The target is alkyl hydroperoxide reductase from Endozoicomonas.

Target sequence: MRRFISYPVMGLVLAAMLSACSQSEFTDSSGKGVNLNDDQGRWLALNIWADWCDPCREEIPELNAVYQSDAIRVLGYDFDNSQGAELDNKIAKLAIGFPVVTSSPIDNLKTQTPQVLPATFIINPQGQLVETLYGPQTQNTIEQVIRKQQKKVTVGG

Starting minibinder sequence: DYYYLYYFEYLFYLEKLGSKDLKELERALEGFRSMKRRFRAKGIPTEELKEKIAEAERRIRELQ

A model of the two together, with the target as the first chain:
Amino acid sequence: MRRFISYPVMGLVLAAMLSACSQSEFTDSSGKGVNLNDDQGRWLALNIWADWCDPCREEIPELNAVYQSDAIRVLGYDFDNSQGAELDNKIAKLAIGFPVVTSSPIDNLKTQTPQVLPATFIINPQGQLVETLYGPQTQNTIEQVIRKQQKKVTVGG
Amino acid sequence: DYYYLYYFEYLFYLEKLGSKDLKELERALEGFRSMKRRFRAKGIPTEELKEKIAEAERRIRELQ
């Protein structure tokens, strides 16, 4: 009677799984991991909003347009730190089309909770806060601020 | 300094309070009422919001 056993494939699968295990700074409302830095060199606009804040609501279509351009990353955070179904309902109600992180970015950005809403943090590809915009923004104002910041890096560099 | 938190919201409704459009005035009225509810819940003085609510109500009556 012949018996034979082979195990070469099992070792490759284990090594691949260990390589995929990295911790992200944040989790978005869909359960996906998110970091402030970007390996593709994109800048990030991180918008602090609240569902009771009508000027926050009014700027959401502009932020959705920035997100859909795929040239600038966009993240949101609920000022009131809602979670789960409550957060999902606010996202749907406000028609937010970009990822929303479920924990405060304040400590990671080494900044203070905004005293004014809406607030938009402008974050470089290294994950560093470089400018805070207060009040409602447009696609054009966000793009212009980032272009200005990019020129500072090139000239100073 | 938490009343700075609501500064742009206040300006948003204040602009609409100056409108001759009934829909804009109604949005201002509801906006100031919403702010007043939130201010009361946080113990923030509401006197200015009460004045804006009364002004919005008067302006709406004038258009009707």

All structures and binding effects described here are predicted by computation, not measured in a laboratory.

## Variant 1: L5D/Y13K

Carrying L5D/Y13K, the binder is predicted to bind more weakly than the starting design, which remains the incumbent, or best design so far. The binder's loop residue Leu5 lies against target Trp52, Phe79, Gln115 and Leu117, while Tyr13, in its first helix, hydrogen-bonds to target Asp54. The variant has no reliable placement on the target. Burying aspartate among largely nonpolar groups is a plausible cost, but it cannot be separated from the loss of Tyr13.

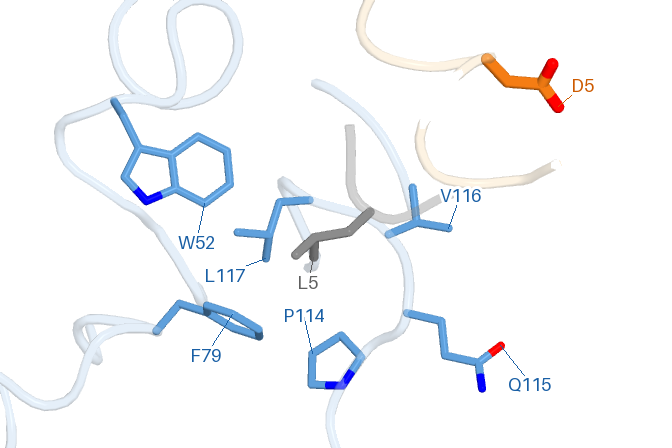
L5D is overlaid on the incumbent's pose near target Trp52, Phe79 and Leu117, with the old side chain gray, the new one orange and target residues blue. Dashes in these pictures mark polar contacts in a single prediction; the description keeps to bonds found in a majority of the models.

## Variant 2: Y4L/R38Y

With Y4L/R38Y applied, predicted binding is reduced, and the incumbent stays. Binder Tyr4, in the loop, only grazes target Gln115 and Val116, while Arg38, in the binder's second helix, rests against target Trp52. The variant's binding geometry is uncertain, and these modest contacts do not reveal which replacement is responsible.

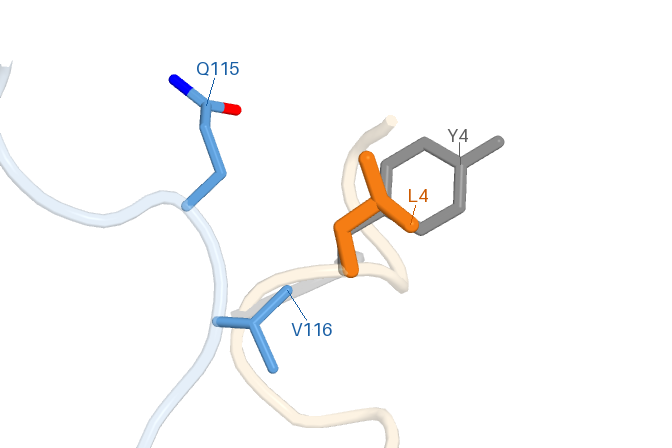
Y4L is shown beside target Gln115 and Val116.

## Variant 3: Y6F/Y13W

In the event of Y6F/Y13W, affinity is expected to decrease, so neither replacement is kept. The incumbent's loop residue Tyr6 leans on target Trp52, and its Tyr13 bonds to target Asp54. Both positions remain aromatic, yet the variant cannot be placed with confidence. Perhaps the bulkier indole at position 13 cannot reproduce the hydrogen bond of tyrosine.

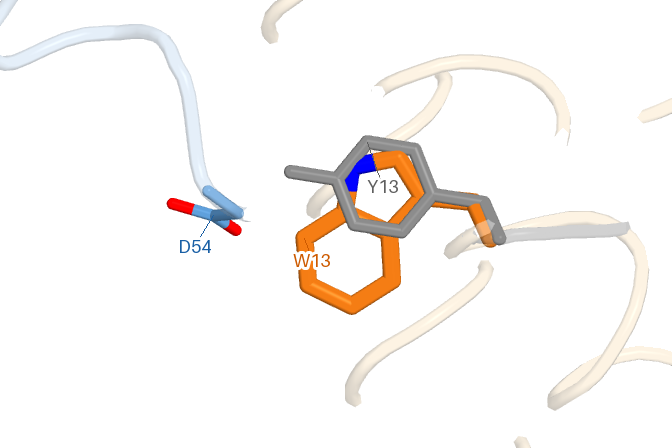
Y13W is shown beside target Asp54.

## Variant 4: F12Q

Carrying F12Q, the binder forms a weaker predicted interaction than the incumbent, which is retained. Phe12, in the binder's first helix, covers target Asp54, Pro55 and Glu58, whereas glutamine yields no dependable bound structure. This single replacement isolates the position: a flexible, polar amide is probably a poor substitute for a flat, nonpolar ring against proline.

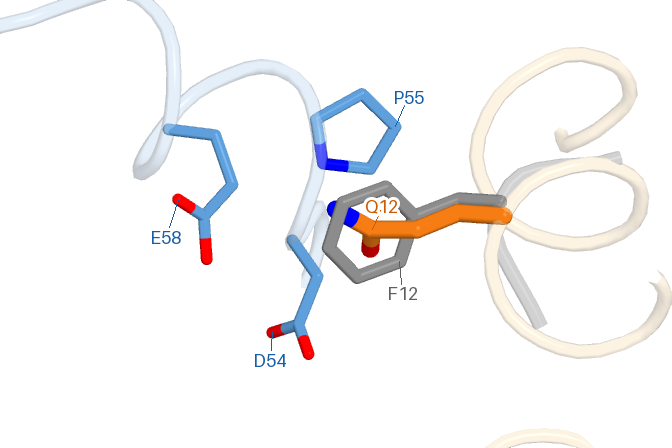
F12Q is shown with target Asp54, Pro55 and Glu58.

## Variant 5: L5E/E9A/F12Y

With L5E/E9A/F12Y applied, modelled binding is greatly reduced, and the variant is discarded. In the binder, a charge takes the place of nonpolar Leu5, Phe12 gains a hydroxyl, and Glu9, in the first helix, loses most of the side chain that meets target Trp52 and Pro55. No clear binding mode emerges, and any of these changes could contribute.

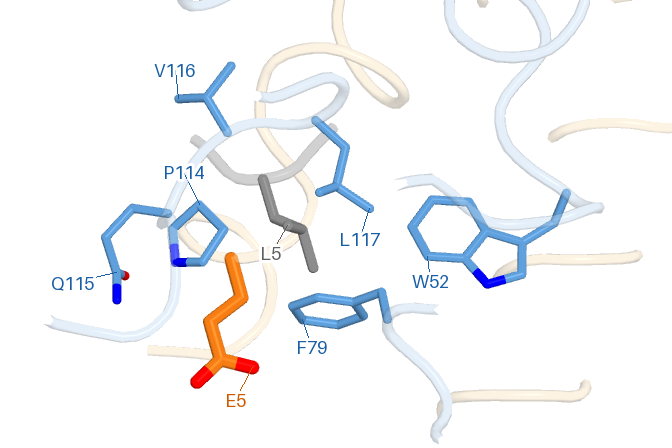
L5E is shown among target Trp52, Phe79, Gln115 and Leu117.

## Variant 6: Y6F/R38A

After Y6F/R38A, affinity is expected to stay about the same, and the incumbent is unchanged. Binder Phe6 meets target Trp52 as tyrosine does, while Ala38 gives up the arginine's contact with that residue. Binder Glu9 also comes near the like charge of target Asp54. Unless opposing effects cancel, both the hydroxyl of Tyr6 and the long side chain of Arg38 appear dispensable.

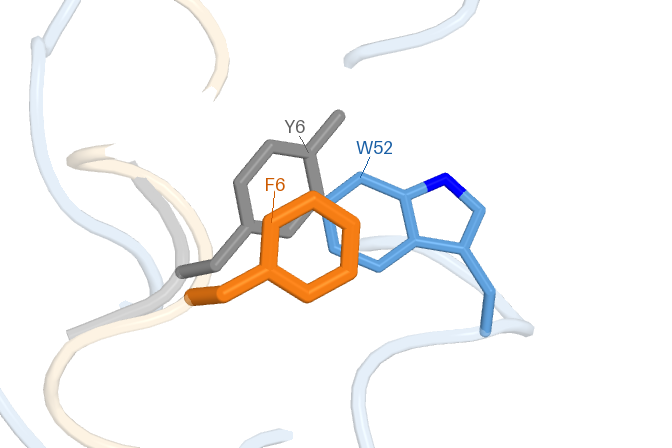
Y6F is shown against target Trp52.

## Variant 7: L5Q/Y13R

Carrying L5Q/Y13R, the binder is predicted to bind far more weakly than the incumbent, and the pair is dropped. Glutamine brings polarity to the site beside target Trp52 and Phe79. Arginine could in principle pair with target Asp54 in place of binder Tyr13, but no trustworthy pose supports this. An opportunity for charge pairing is apparently not enough.

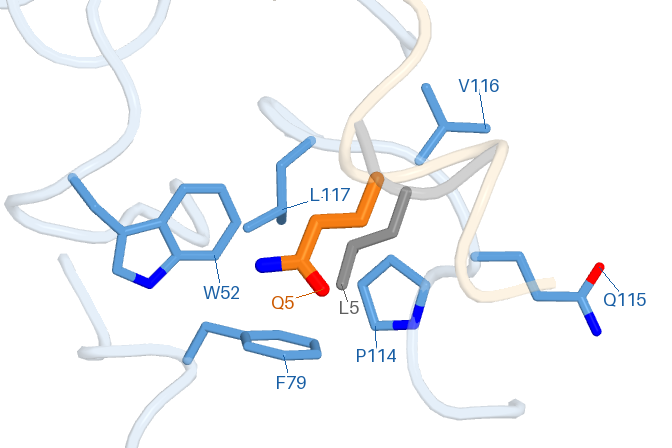
L5Q is overlaid on the incumbent's pose near target Trp52, Phe79 and Leu117.

## Variant 8: F8Y

With F8Y applied, predicted binding is roughly maintained, and the incumbent keeps Phe8. From the binder's first helix, either ring lies against target Pro55, Val116, Tyr134, Gly135 and Pro136. The shared ring probably supplies the useful packing, with the hydroxyl accommodated at no evident gain.

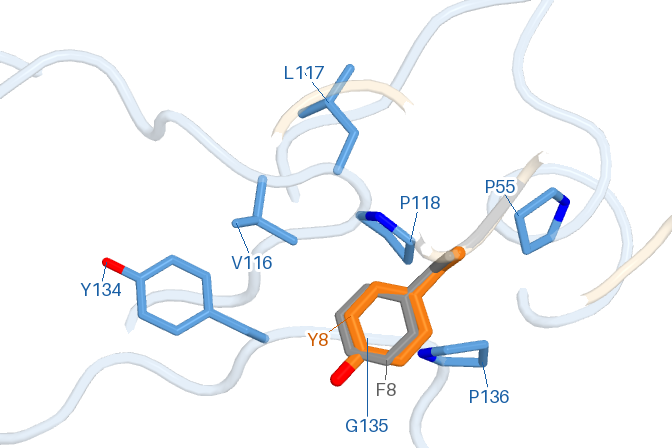
F8Y is shown with target Pro55, Val116, Tyr134, Gly135 and Pro136.

## Variant 9: F8T/Y13R/R38Y

In the event of F8T/Y13R/R38Y, computed affinity falls sharply, and the incumbent stands. Threonine is probably too small to span the surface from target Val116 to Pro136 that binder Phe8 covers. The other replacements alter partners of target Asp54 and Trp52, however, and without a reliable pose the loss cannot be apportioned.

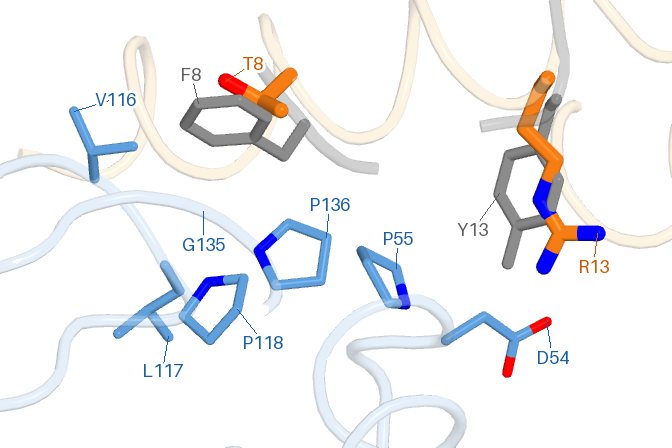
F8T and Y13R are overlaid on the incumbent's pose near target Asp54, Pro55, Val116 and Pro136.

## Variant 10: R27W

Carrying R27W, the binder forms a stronger predicted interaction and becomes the incumbent. Arg27, in its second helix, makes salt bridges with target Asp54 and Glu58; Trp27 instead lies against Asp54 and hydrogen-bonds to it. Exposed salt bridges often contribute little because water competes for the charges. The rigid indole may do better by combining a hydrogen-bond donor with a broad packing surface.

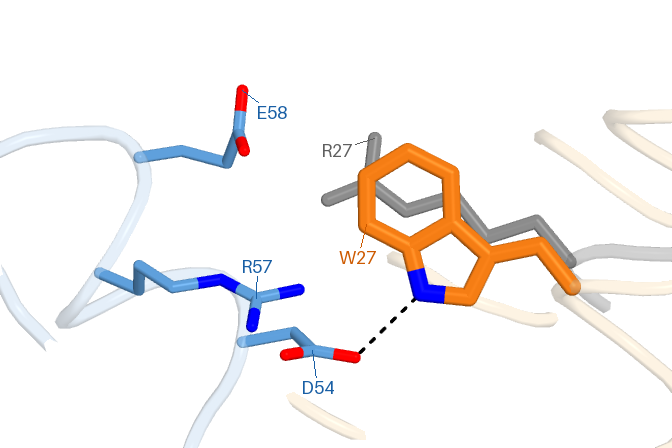
R27W is shown with target Asp54, Arg57 and Glu58.

## Variant 11: Y4T/L25A

With Y4T/L25A applied, predicted binding is enhanced, and both replacements are carried forward. Where binder Tyr4 only brushes the target, Thr4 settles against target Gln115. Neighboring Leu5 stops packing against Gln115 but keeps its backbone hydrogen bond to it. Position 25, in the binder's second helix, has no persistent target contact before or after. A better loop fit is plausible, although an indirect effect of Ala25 is also possible.

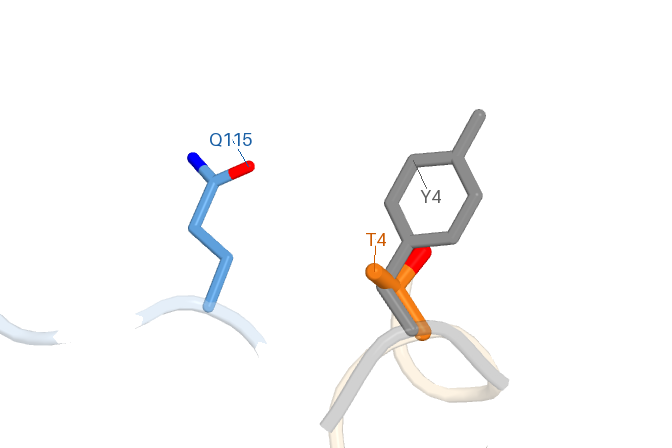
Y4T is shown beside target Gln115.

## Variant 12: L5K/F12Y/R38I

After L5K/F12Y/R38I, affinity is expected to drop steeply, and the variant is set aside. Lysine introduces a charge where binder Leu5 nestles among target Trp52, Phe79, Val116 and Leu117. This nonpolar patch may suit a positive charge no better than a negative one, but the new pose is uncertain, and the binder's Phe12 and Arg38 change too.

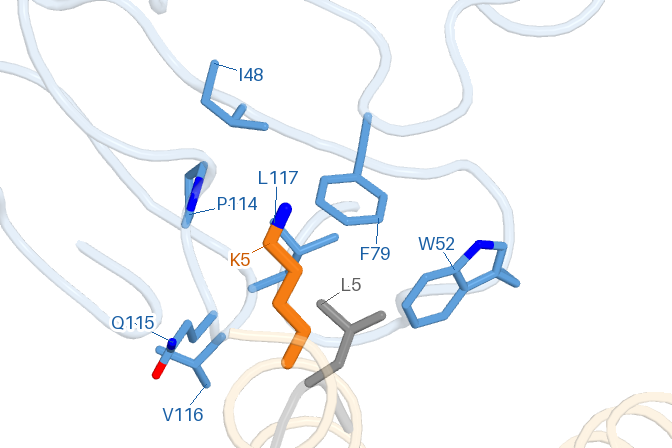
L5K is overlaid on the incumbent's pose near target Trp52, Phe79, Val116 and Leu117.

## Variant 13: F8R/Y13D

Carrying F8R/Y13D, the binder has a much weaker modelled interaction than the incumbent, which stays. Arginine replaces a ring lying on the largely nonpolar surface around target Val116, Leu117 and Pro136. Aspartate replaces a hydrogen-bond partner of target Asp54 with a like charge. Both are plausible mismatches, though no well-defined complex is available to confirm either.

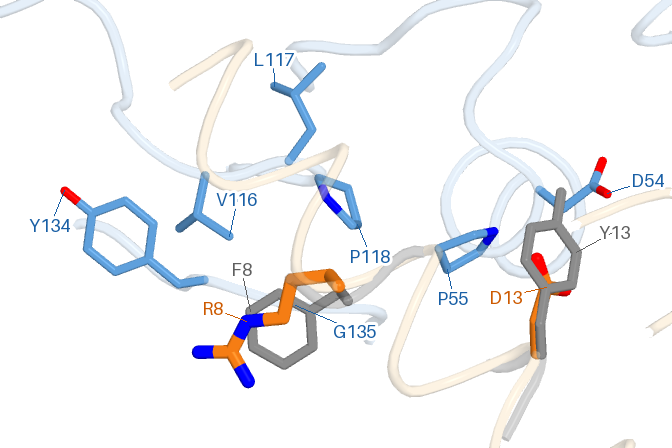
F8R and Y13D are overlaid on the incumbent's pose near target Asp54, Val116, Leu117 and Tyr134.

## Variant 14: L11Q/E57K/I60V

With L11Q/E57K/I60V applied, computed binding is enhanced, giving a new incumbent. Binder position 11 lies in the first helix, and positions 57 and 60 in the third. None touches the target consistently in either design, so the contacts do not explain the gain. An effect on the binder's own fold is one possibility.

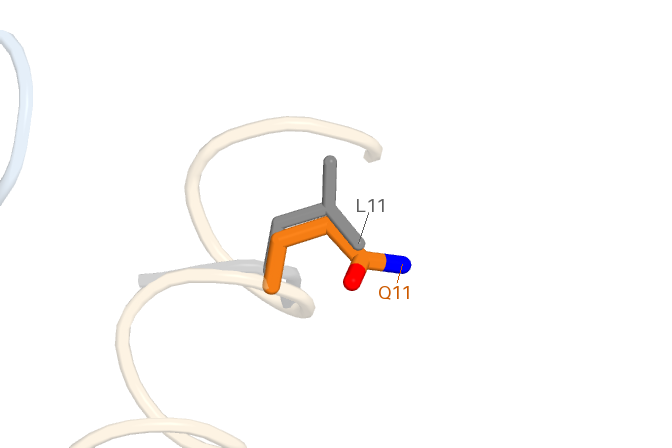
L11Q is shown with no target residue near enough to draw.

## Variant 15: E9R/R38M

In the event of E9R/R38M, predicted affinity decreases greatly, and neither replacement is adopted. Binder Glu9 lies against target Trp52 and Pro55, and binder Arg38 against Trp52; their successors cannot be reliably located. Because variant 6 tolerates losing Arg38, suspicion falls on Arg9, whose length and reversed charge may fit poorly. An effect of methionine is not excluded.

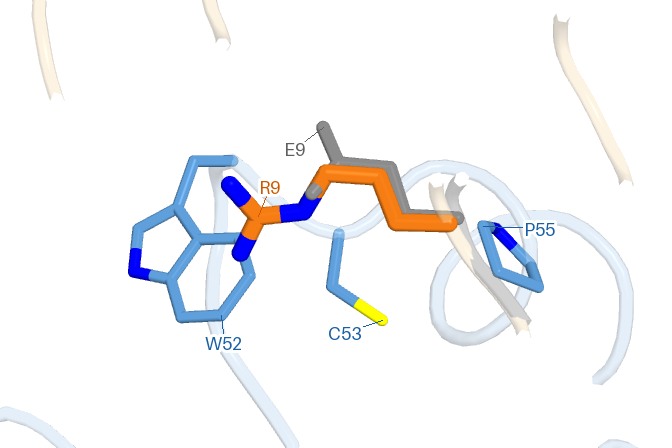
E9R is overlaid on the incumbent's pose near target Trp52, Cys53 and Pro55.

## Variant 16: Y2P/G18A

Carrying Y2P/G18A, the binder is predicted to bind more strongly than the incumbent and takes its place. Neither position makes lasting contact with the target, before or after, so any explanation is indirect. Proline restricts the binder's opening loop, and alanine suits its first helix better than glycine generally would. Either might help hold the binding conformation.

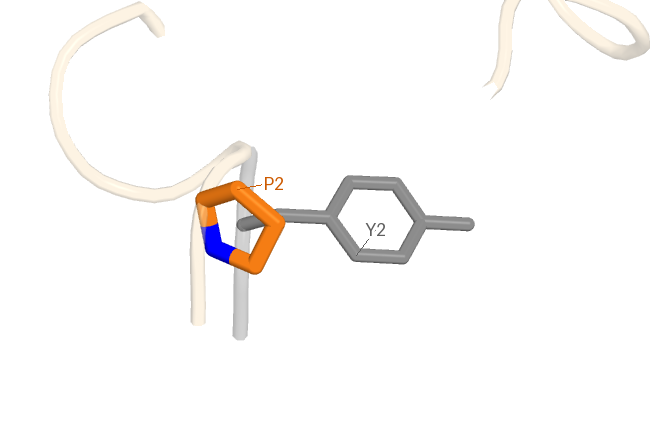
Y2P is shown with no target residue close enough to include.

## Variant 17: T4P/F8M/F12G

With T4P/F8M/F12G applied, predicted binding is severely reduced, and the incumbent is retained. The binder loses the threonine beside target Gln115, the ring near target Tyr134 and Pro136, and the entire side chain over target Pro55 and Glu58. No convincing pose results. Losing Phe12 is a likely contributor, given variant 4, but it is not isolated here.

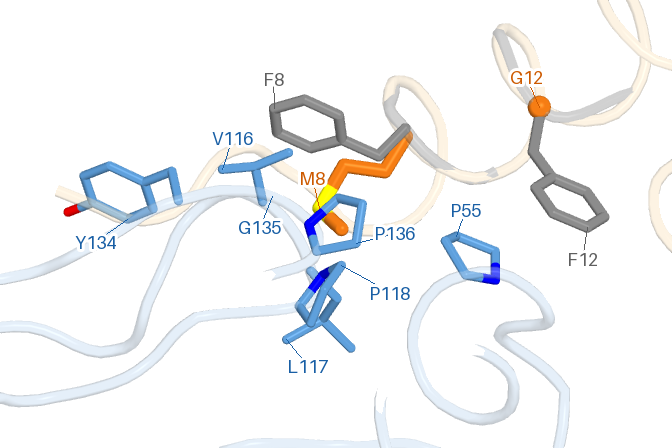
F8M and F12G are overlaid on the incumbent's pose near target Pro55, Val116, Tyr134 and Pro136.

## Variant 18: Y6W/Y13L

After Y6W/Y13L, affinity is expected to fall sharply, and the pair is rejected. Binder Trp6 still meets target Trp52, but Leu13 only skims target Asp54 and lacks tyrosine's hydrogen bond. Binder Glu9 now presses against Asp54 and bonds to its backbone, bringing like charges together, while binder Trp27 loses the contact with target Glu58 that it has in the incumbent. Disruption around Asp54 is a reasonable explanation, although the larger Trp6 may share responsibility.

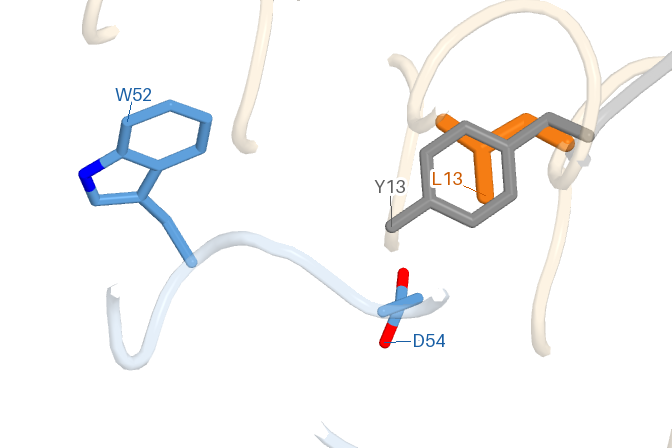
Y13L is shown with target Trp52 and Asp54.

## The resulting design

The best design overall is variant 16, which combines Y2P/Y4T/L11Q/G18A/L25A/R27W/E57K/I60V and is predicted to bind far better than the starting design, with a confidently modelled interface.

Final sequence: DPYTLYYFEYQFYLEKLASKDLKEAEWALEGFRSMKRRFRAKGIPTEELKEKIAEAKRRVRELQ

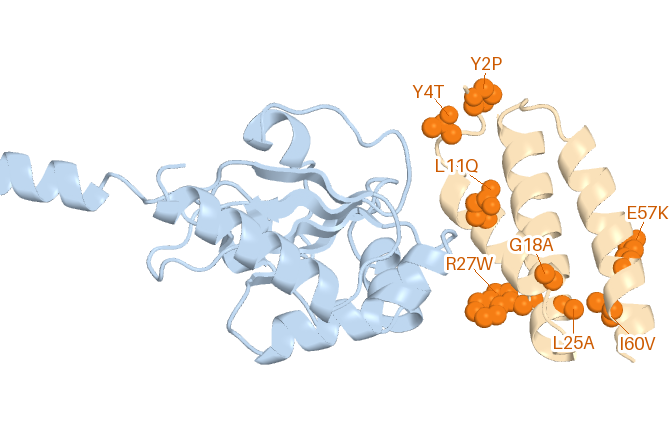
The final complex is shown with the target pale blue, the binder pale orange and side chains that differ from the start as orange spheres.

The predictions favor a binder that covers the target's nonpolar surface with nonpolar side chains. Binder Leu5 fits among target Trp52, Phe79, Val116 and Leu117, while its backbone hydrogen-bonds to those of Gln115 and Leu117. Binder position 8 suits phenylalanine or tyrosine against target Val116 and Tyr134 through Pro136, and position 12 suits phenylalanine over target Pro55. Target Trp52 is also met by the binder's Glu9 and an aromatic ring at position 6, while binder Arg38 appears less important.

At target Asp54, the favored partners are aromatic hydrogen-bond donors, the binder's Tyr13 and Trp27, with tryptophan preferred even to a salt-bridging arginine. Binder Thr4 and several replacements away from the interface accompany further predicted gains, although their separate contributions are unknown.

The predictions disfavor polar or charged side chains at binder position 5, loss of the ring at 8 or 12, arginine at 9, and every tested substitute for Tyr13. Of these cautions, only that for position 12 rests on a replacement made alone; the others are inferred from combinations.